Fitting a nanobody to a helical face of an archaeal MBL fold metallo-hydrolase

A helical surface that mixes lysines and glutamates with small nonpolar residues poses an awkward chemical problem: a binder must cover the nonpolar parts without burying charges that have no partner. Here that surface belonged to an archaeal MBL fold metallo-hydrolase, possibly a single domain of it, and the binder was a nanobody of 116 residues. All structures and outcomes below were computed, and none was measured in a laboratory.

Target sequence: MEEELSLIVNLRGELIVVSGCSHRGVVNTVKYAMAVTGVPNVRAVIGGLHLMIFSEKRVARTIEELAKLEVKEFYIGHCTGEKAIKQFKSAFGEVVHRTKSGMVITL

Starting nanobody: QVQLQESGGGLVQAGGSLRLSCVASGRISEYWRYVWFRQAPGKERKFVAAIFLDNPRYAESVKGRFTISRDNAKNTVHLQMNSLKPEDTAVYYCHSEDVLDGKEYWGKGTQVTVSS

Computed backbone of the complex, before any changes:
Amino acid sequence: MEEELSLIVNLRGELIVVSGCSHRGVVNTVKYAMAVTGVPNVRAVIGGLHLMIFSEKRVARTIEELAKLEVKEFYIGHCTGEKAIKQFKSAFGEVVHRTKSGMVITL
Amino acid sequence: QVQLQESGGGLVQAGGSLRLSCVASGRISEYWRYVWFRQAPGKERKFVAAIFLDNPRYAESVKGRFTISRDNAKNTVHLQMNSLKPEDTAVYYCHSEDVLDGKEYWGKGTQVTVSS
């Protein structure tokens, strides 16, 4: 069994979902966070979403699901995959931020 | 090959309304993002609104006054512009991007002029 850790923060009635490794996938992680907290608003998803192994169509479907959940911002790293990061930027534009070592995120 | 055609621009008095349309022709995928940009004379092109699937986003300066929507059956996106102000005067461009391959398309623009 692979160890999977996610951090869920309720910040002023909005969720911040931090994913280190997502066995269940980012969509399922966000849905789970909403269900266990009862908070419907997702302010940000942060992490390396581990999408580099998926086809462009599979990544686009993931993006579609995140759009339906109305996720407001994305802070995503190289573990997401360069092609997947580009697809996120194509779909969401300026609310997609590439993470770097030492980055400070102000929410 | 995809082409975008804007329409619905014109001259309107402050406080009035206009509805812009952008029709996409050609083969489009199910994962298209449509964006309206605007460019005033001598200024940089600025983001106005975007829609990906049914999830709209707006520039702060138009939030509450403008509404973006799409009609997938007609491959058309609309921008309803209410409570127009002189500072909304610009050429409005339709832009699209295919999320699958990143290909971008631009229309020729439609002029919107808001008089006081």

Numbering runs sequentially along each chain, with no antibody scheme. A script chose the replacements, always in the binder, and each round was compared with the incumbent, the best design up to that point. The starting nanobody had no reliably predicted position on the target.

Round 1 tried p.Arg33Pro in CDR1, where the arginine had no contacts that could be assigned. The variant was inferior by the score and was dropped. It also failed to settle on the target, so no contacts explained the difference.

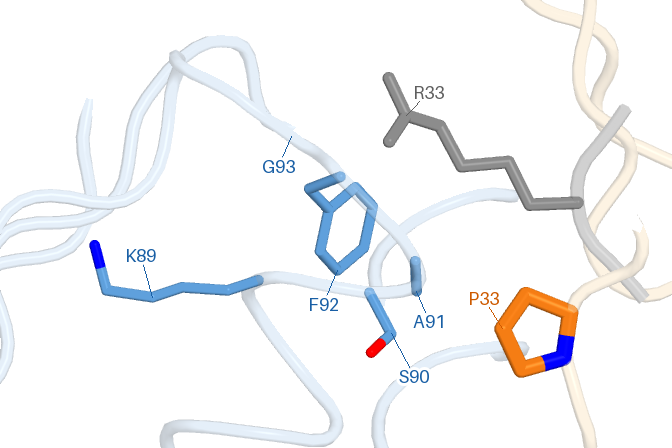
The p.Arg33Pro replacement near target Lys89 to Gly93, with the old side chain gray, the new one orange and target residues blue. Throughout, dashed lines are the polar contacts of just the one model drawn; some don't hold up in repeat predictions, and the text doesn't count them.

Round 2 introduced p.Gly102Thr in CDR3, again with no known contacts for the old residue. By the score this design was far superior, and it became the incumbent. A credible complex appeared, with the threonine lying against target Lys86 and Gln87. Threonine probably supplied a packing surface that glycine lacked, and may also have made the loop less flexible.

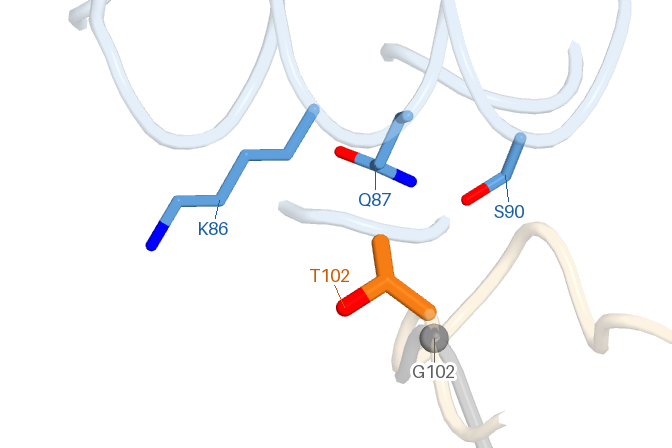
The p.Gly102Thr replacement with target Lys86, Gln87 and Ser90.

Round 3 made p.Phe52Met in CDR2, where the ring had rested on target Ile63, Ala67 and Ala91. The result was far inferior by the score and was discarded. No dependable binding mode remained. Methionine is also nonpolar, but a flexible chain was probably a poor substitute for a broad ring spanning these three residues.

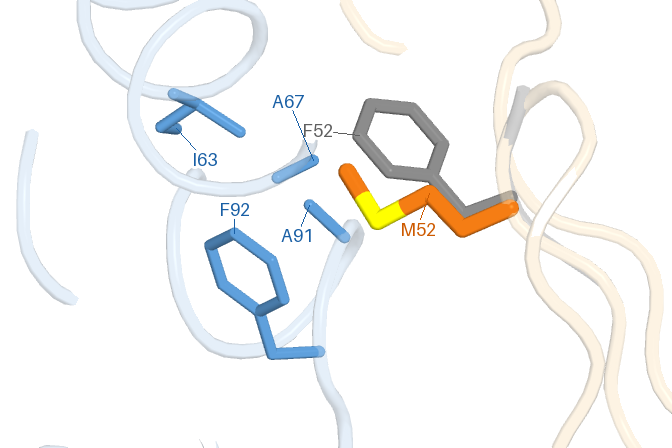
The p.Phe52Met variant laid onto the earlier pose, with target Ile63, Ala67, Ala91 and Phe92.

Round 4 combined p.Leu100Ile and p.Thr102Gln in CDR3. The leucine had touched target Lys57, and the threonine Lys86 and Gln87. The score was essentially unchanged, so the incumbent stayed. The isoleucine met target Glu56 instead, the glutamine kept only Lys86, and binder Arg33 gained contact with target Ser90. Both positions appeared to allow some variation, although opposing effects could have cancelled.

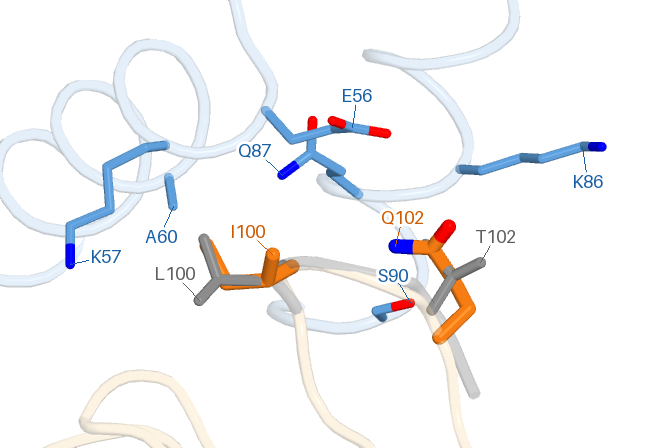
The p.Leu100Ile and p.Thr102Gln replacements with target Glu56, Lys57, Ala60, Lys86, Gln87 and Ser90.

Round 5 tested p.Glu97Asp, shortening a CDR3 side chain that had packed against target Ser90 and hydrogen-bonded to it. This proved far inferior by the score and was not kept. The nanobody could no longer be placed with confidence. A carboxylate held closer to the backbone may have been buried where it could not find a partner.

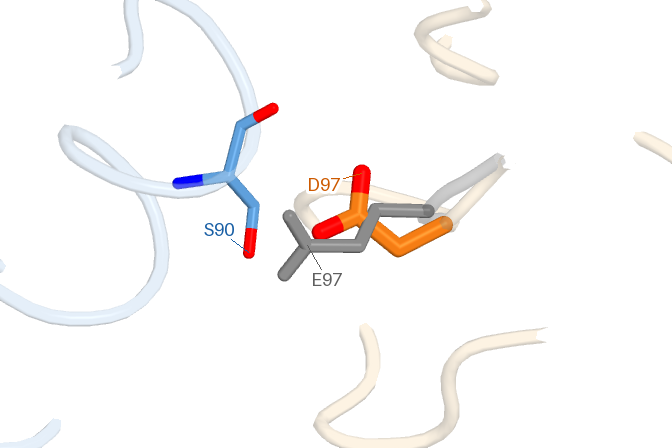
The p.Glu97Asp variant laid onto the earlier pose, with target Ser90.

Round 6 reversed a CDR1 charge with p.Glu30Lys, where the glutamate had only grazed target Lys57. The two designs were about level by the score, and the incumbent was retained. The lysine formed a salt bridge with target Glu64 but also approached the positive Arg61, so attraction and repulsion may have offset each other.

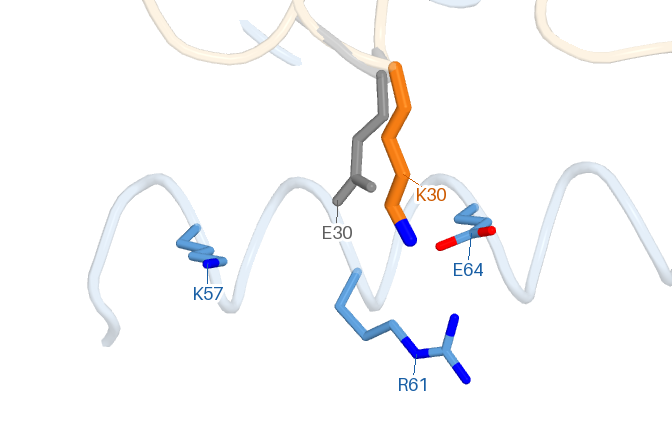
The p.Glu30Lys replacement with target Lys57, Arg61 and Glu64.

Round 7 paired p.Arg33Ser with p.Phe52Leu. The arginine had lain against target Ala91, and the phenylalanine against Ile63, Ala67 and Ala91. The score rated the pair far inferior, and it was rejected. The modelled complex became unreliable, plausibly because both side chains covering target Ala91 had shrunk. This agreed with round 3, but the two effects could not be separated.

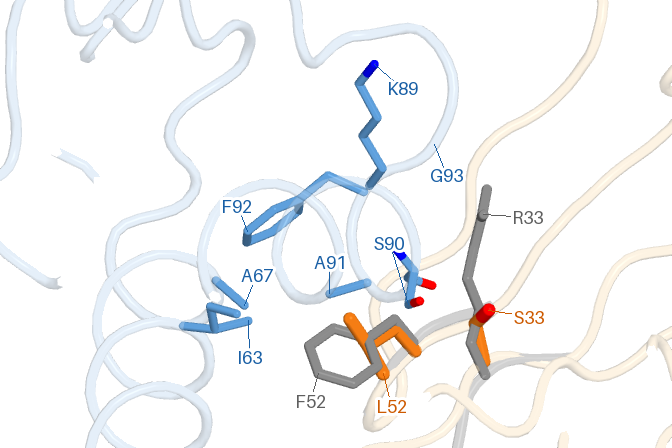
The p.Arg33Ser and p.Phe52Leu variant laid onto the earlier pose, with target Ile63, Ala67 and Lys89 to Gly93.

Round 8 brought p.Asn55Leu in CDR2 together with p.Glu97Ala. The asparagine had hydrogen-bonded to the backbone of target Ala67, and the glutamate still had its packing and hydrogen bond with Ser90. The variant was superior by the score, and both replacements were carried forward. Leucine now packed on target Ala67 and alanine on Ser90. Elsewhere, binder Arg33 gained a hydrogen bond to the backbone of target Ala91, and binder Val99 reached target Ala60. Nonpolar contact may have been worth more than the two original hydrogen bonds, though neither replacement could be credited alone. The outcome also suggested that aspartate had suffered in round 5 from a misplaced charge, since the bond to Ser90 was dispensable here.

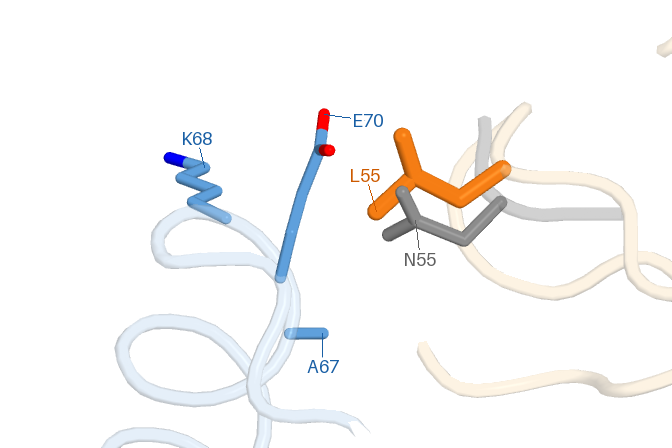
The p.Asn55Leu replacement with target Ala67, Lys68 and Glu70.

Round 9 applied p.Arg33Pro and p.Val99Ile. The arginine had bonded to the backbone of target Ala91 and packed on Ala91 and Phe92. The CDR3 valine had touched target Ala60, Ile63, Gln87, Ser90 and Ala91, with a backbone hydrogen bond to Gln87. Far inferior by the score, the variant was set aside. It had no trustworthy placement. Proline cannot donate arginine's hydrogen bond and had already fared poorly in round 1, while isoleucine may have crowded a snug site; its share remained unknown.

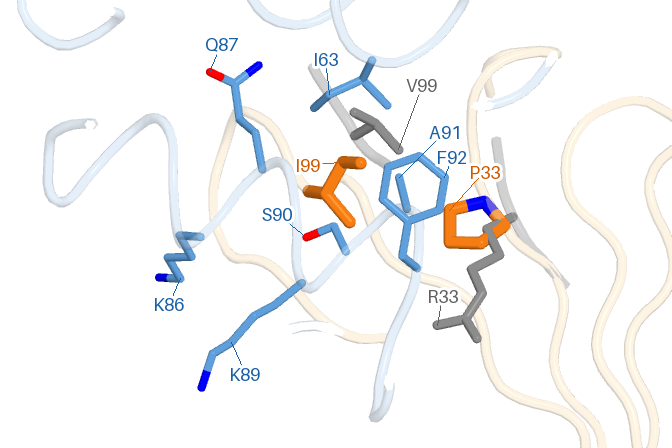
The p.Arg33Pro and p.Val99Ile variant laid onto the earlier pose, with target Ile63, Lys86, Gln87 and Lys89 to Phe92.

Round 10 joined p.Tyr31His in CDR1 to p.Thr102Ser. The tyrosine had leaned on target Ala60 and Glu64, and the threonine on Lys86 and Gln87. The incumbent remained, as the variant was far inferior by the score. Histidine packed on target Glu64 and hydrogen-bonded to it but left Ala60. Serine kept Lys86 and exchanged packing on Gln87 for a bond to its backbone. Binder Leu100 also gained a backbone hydrogen bond to target Gln87, and binder Arg33 touched target Ser90. The added bonds apparently did not make up for lost packing at one or both positions.

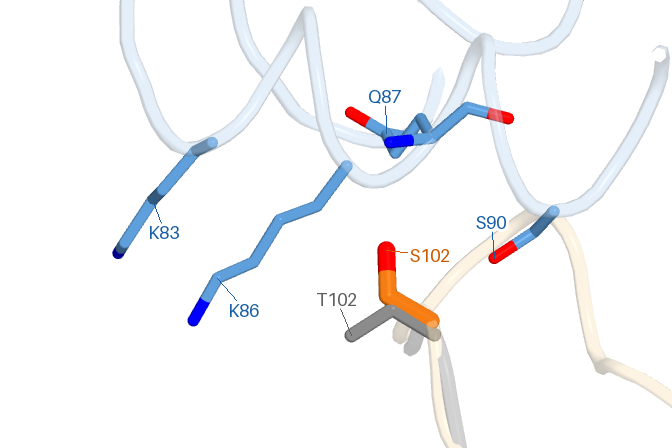
The p.Thr102Ser replacement with target Lys83, Lys86, Gln87 and Ser90.

Round 11 made p.Lys103Asn at a CDR3 position with no persistent target contact. The score barely distinguished the designs, and the lysine was kept. Asparagine did not engage the target either, which probably explained the indifference.

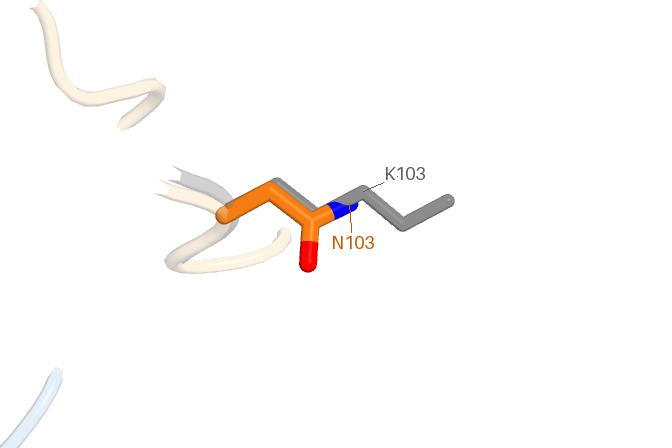
The p.Lys103Asn replacement, with no target residue close enough to be drawn.

Round 12 tested p.Thr102Asp, replacing the side chain that lay against target Lys86 and Gln87. It came out far inferior by the score and was abandoned. No convincing complex was predicted, despite the chance of a salt bridge to Lys86. Taken with the glycine, glutamine and serine variants, this suggested that the position favored an uncharged side chain with enough carbon to pack.

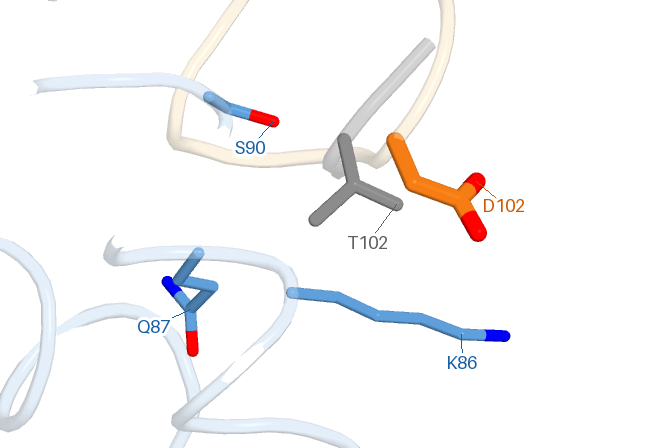
The p.Thr102Asp replacement with target Lys86, Gln87 and Ser90.

Round 13 combined p.Tyr31Arg with p.Arg57Glu. The tyrosine had packed on target Ala60 and Glu64, while the CDR2 arginine had only brushed Val71, Lys72, Phe92 and Val95. By the score the pair was inferior, and it went no further. The new arginine made a salt bridge with target Glu64 but lacked the ring's packing. The glutamate just grazed target Phe92, and binder Val99 stopped packing on target Gln87. Either the missing ring or the reversed charge could have been responsible.

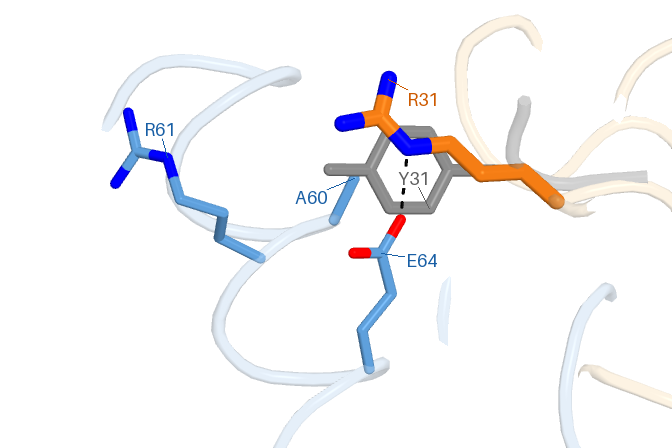
The p.Tyr31Arg replacement with target Ala60, Arg61 and Glu64.

Round 14 tried p.Trp32Met in CDR1, where the tryptophan had made no lasting contact with the target. The methionine design was superior by the score and took over as incumbent. Methionine made no lasting contact either, but neighboring Tyr31 gained a hydrogen bond to target Glu64. The benefit was presumably indirect, perhaps through a small adjustment of the loop.

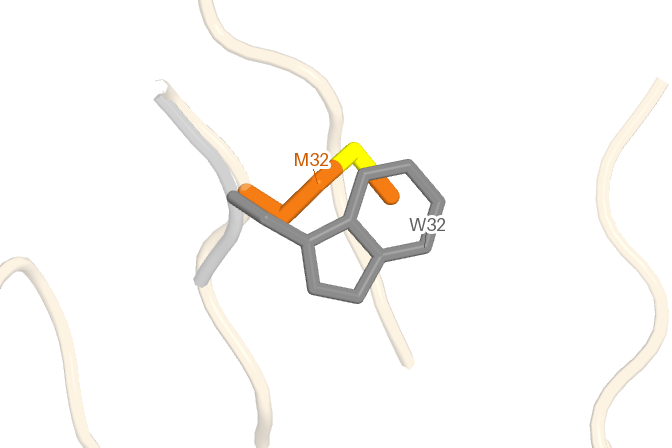
The p.Trp32Met replacement, with no target residue near enough to be drawn.

Round 15 introduced p.Leu53Asn and p.Val99Thr. The CDR2 leucine had rested on target Glu64, and the valine had packed on Ala60, Ile63, Gln87, Ser90 and Ala91 while bonding to Gln87 through its backbone. This combination was far inferior by the score and was not adopted. Asparagine scarcely reached target Glu64 and Lys68. Threonine retained the backbone bond but packed only on Ser90 and Ala91. Binder Tyr31 lost its bond to target Glu64, while binder Leu100 picked up target Glu56. Polar groups of similar size seemed unable to replace the hydrocarbon at one or both sites.

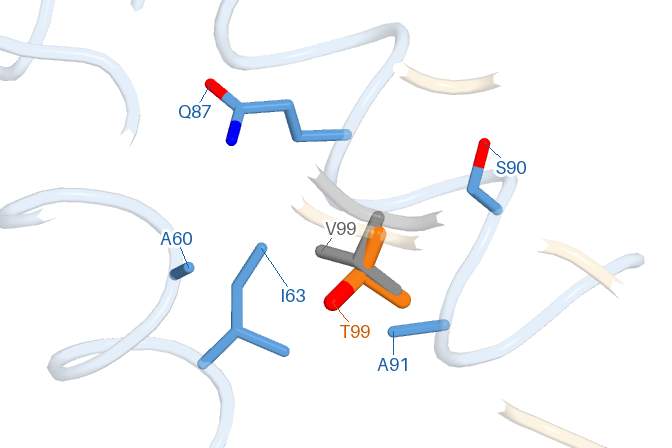
The p.Val99Thr replacement with target Ala60, Ile63, Gln87, Ser90 and Ala91.

Round 16 made p.Ser29His and p.Glu30Lys, at CDR1 positions that both lacked steady contacts in the incumbent. The score judged the variant superior, and both replacements were kept. Histidine stayed clear of the target, while lysine formed a salt bridge with target Glu64, this time without the close approach to Arg61 seen in round 6. A better-placed charge was a plausible explanation, but the histidine and the replacements adopted since that round could also have mattered.

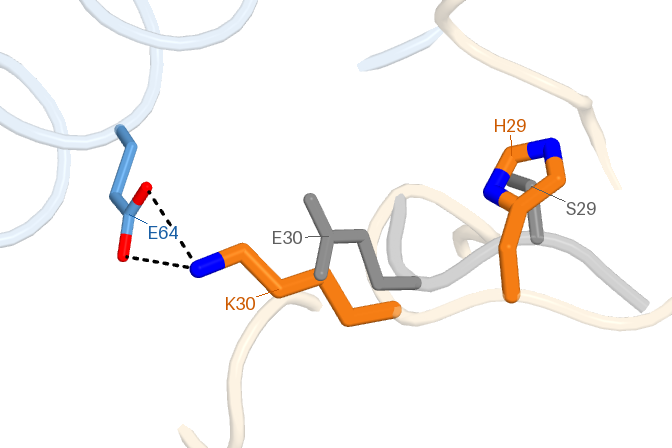
The p.Ser29His and p.Glu30Lys replacements with target Glu64.

Round 17 paired p.Arg33Met with p.Leu53Ala. The arginine had packed on target Ala91 and Phe92 and bonded to the Ala91 backbone, and the leucine had covered Glu64. The design was far inferior by the score, leaving the incumbent in place. Methionine kept only the packing on Ala91, and alanine hardly touched Glu64. Binder Tyr31 lost its bond to target Glu64, and binder Arg57 lost bonds to the backbone of target Val71 and Lys72. Binder Tyr31 and Val99 gained contact with target Arg61 and Ala60, respectively. These scattered changes suggested that the nanobody had shifted after losing support at one or both positions.

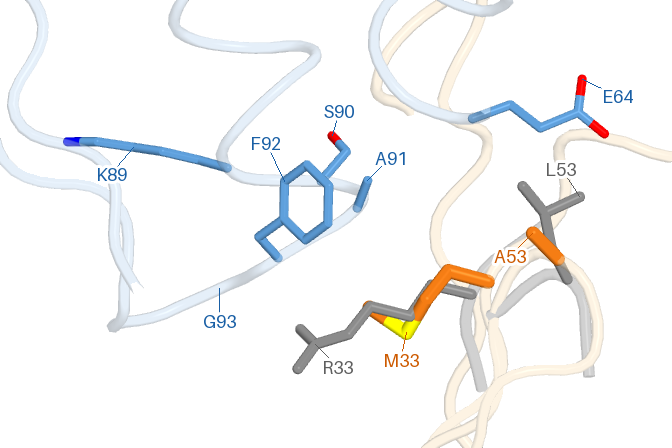
The p.Arg33Met and p.Leu53Ala replacements with target Glu64 and Lys89 to Gly93.

Round 18 tested p.Val99Ser. In this incumbent the valine had packed on target Gln87, Ser90 and Ala91 and kept its backbone bond to Gln87. Serine was inferior by the score and was passed over. It preserved the backbone bond and the contacts with Ser90 and Ala91, but not the packing on Gln87. As with threonine, reduced nonpolar surface was the likely cost, now seen without a second replacement.

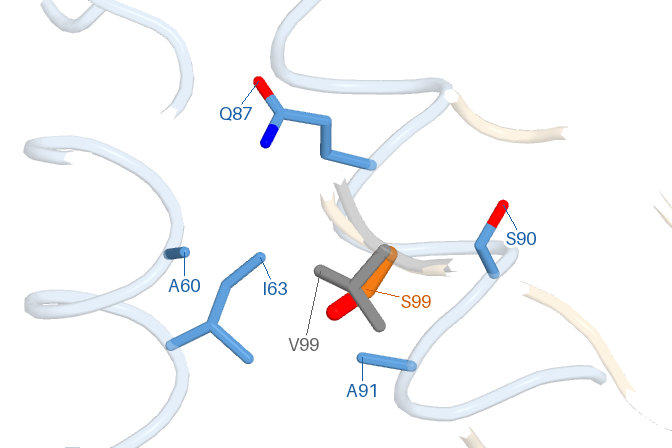
The p.Val99Ser replacement with target Ala60, Ile63, Gln87, Ser90 and Ala91.

Round 19 made p.Tyr31Lys, where the tyrosine had packed on target Ala60 and Glu64 and hydrogen-bonded to Glu64. The score placed the variant as inferior, and tyrosine stayed. Lysine kept contact with Ala60 and formed a salt bridge to Glu64 but no longer packed on it. Binder Val99 exchanged its packing on target Gln87 for Ala60 and Ile63. As the histidine and arginine variants had hinted, a polar link to Glu64 seemed insufficient without a ring covering both residues.

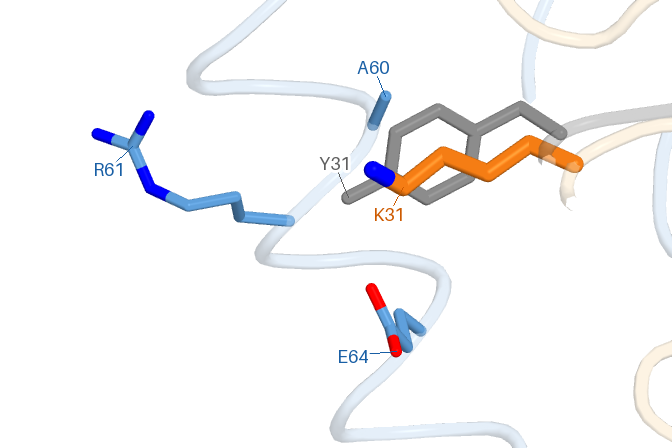
The p.Tyr31Lys replacement with target Ala60, Arg61 and Glu64.

The best design overall was the incumbent from round 16, carrying p.Ser29His, p.Glu30Lys, p.Trp32Met, p.Asn55Leu, p.Glu97Ala and p.Gly102Thr. It was far superior to the start by the score, and its interface was predicted with confidence.

Final nanobody: QVQLQESGGGLVQAGGSLRLSCVASGRIHKYMRYVWFRQAPGKERKFVAAIFLDLPRYAESVKGRFTISRDNAKNTVHLQMNSLKPEDTAVYYCHSADVLDTKEYWGKGTQVTVSS

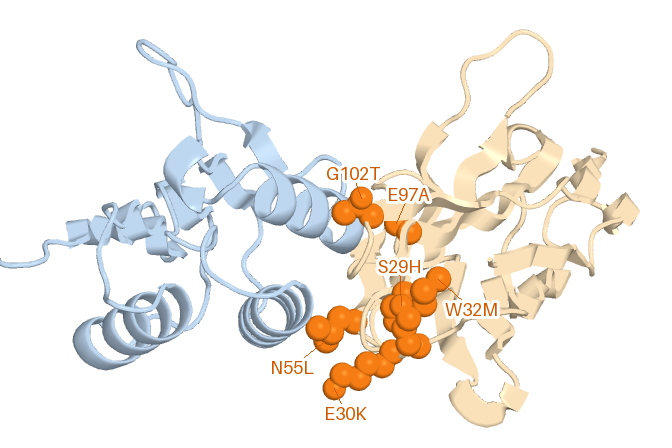
The whole final complex, with the target pale blue, the binder pale orange and side chains that differ from the start as orange spheres.

For this target, the predictions favored a nonpolar center built from binder Phe52 over target Ile63, Ala67 and Ala91, and binder Val99 against target Gln87, Ser90 and Ala91. Binder Thr102, compact and uncharged, covered target Lys86 and Gln87 and gave the clearest gain from a single replacement. Binder Leu53, Leu55 and Ala97 added hydrocarbon against target Glu64, Ala67 and Ser90, respectively, although none was tested alone. Binder Leu100, on target Lys57, appeared more tolerant.

Around that center, the predictions favored long arginines at binder position 33, reaching the backbone of target Ala91, and position 57, reaching that of Val71 and Lys72. Target Glu64 was best served by a tyrosine at binder position 31 that both packed and hydrogen-bonded, with a lysine at position 30 kept away from target Arg61. Methionine was preferred to tryptophan at binder position 32 despite making no steady contact. The choices to avoid were proline at 33, aspartate at 97 or 102, loss of the ring at 31 or 52, and small polar residues at 99. A new salt bridge or hydrogen bond that came at the expense of packing did not improve the predictions.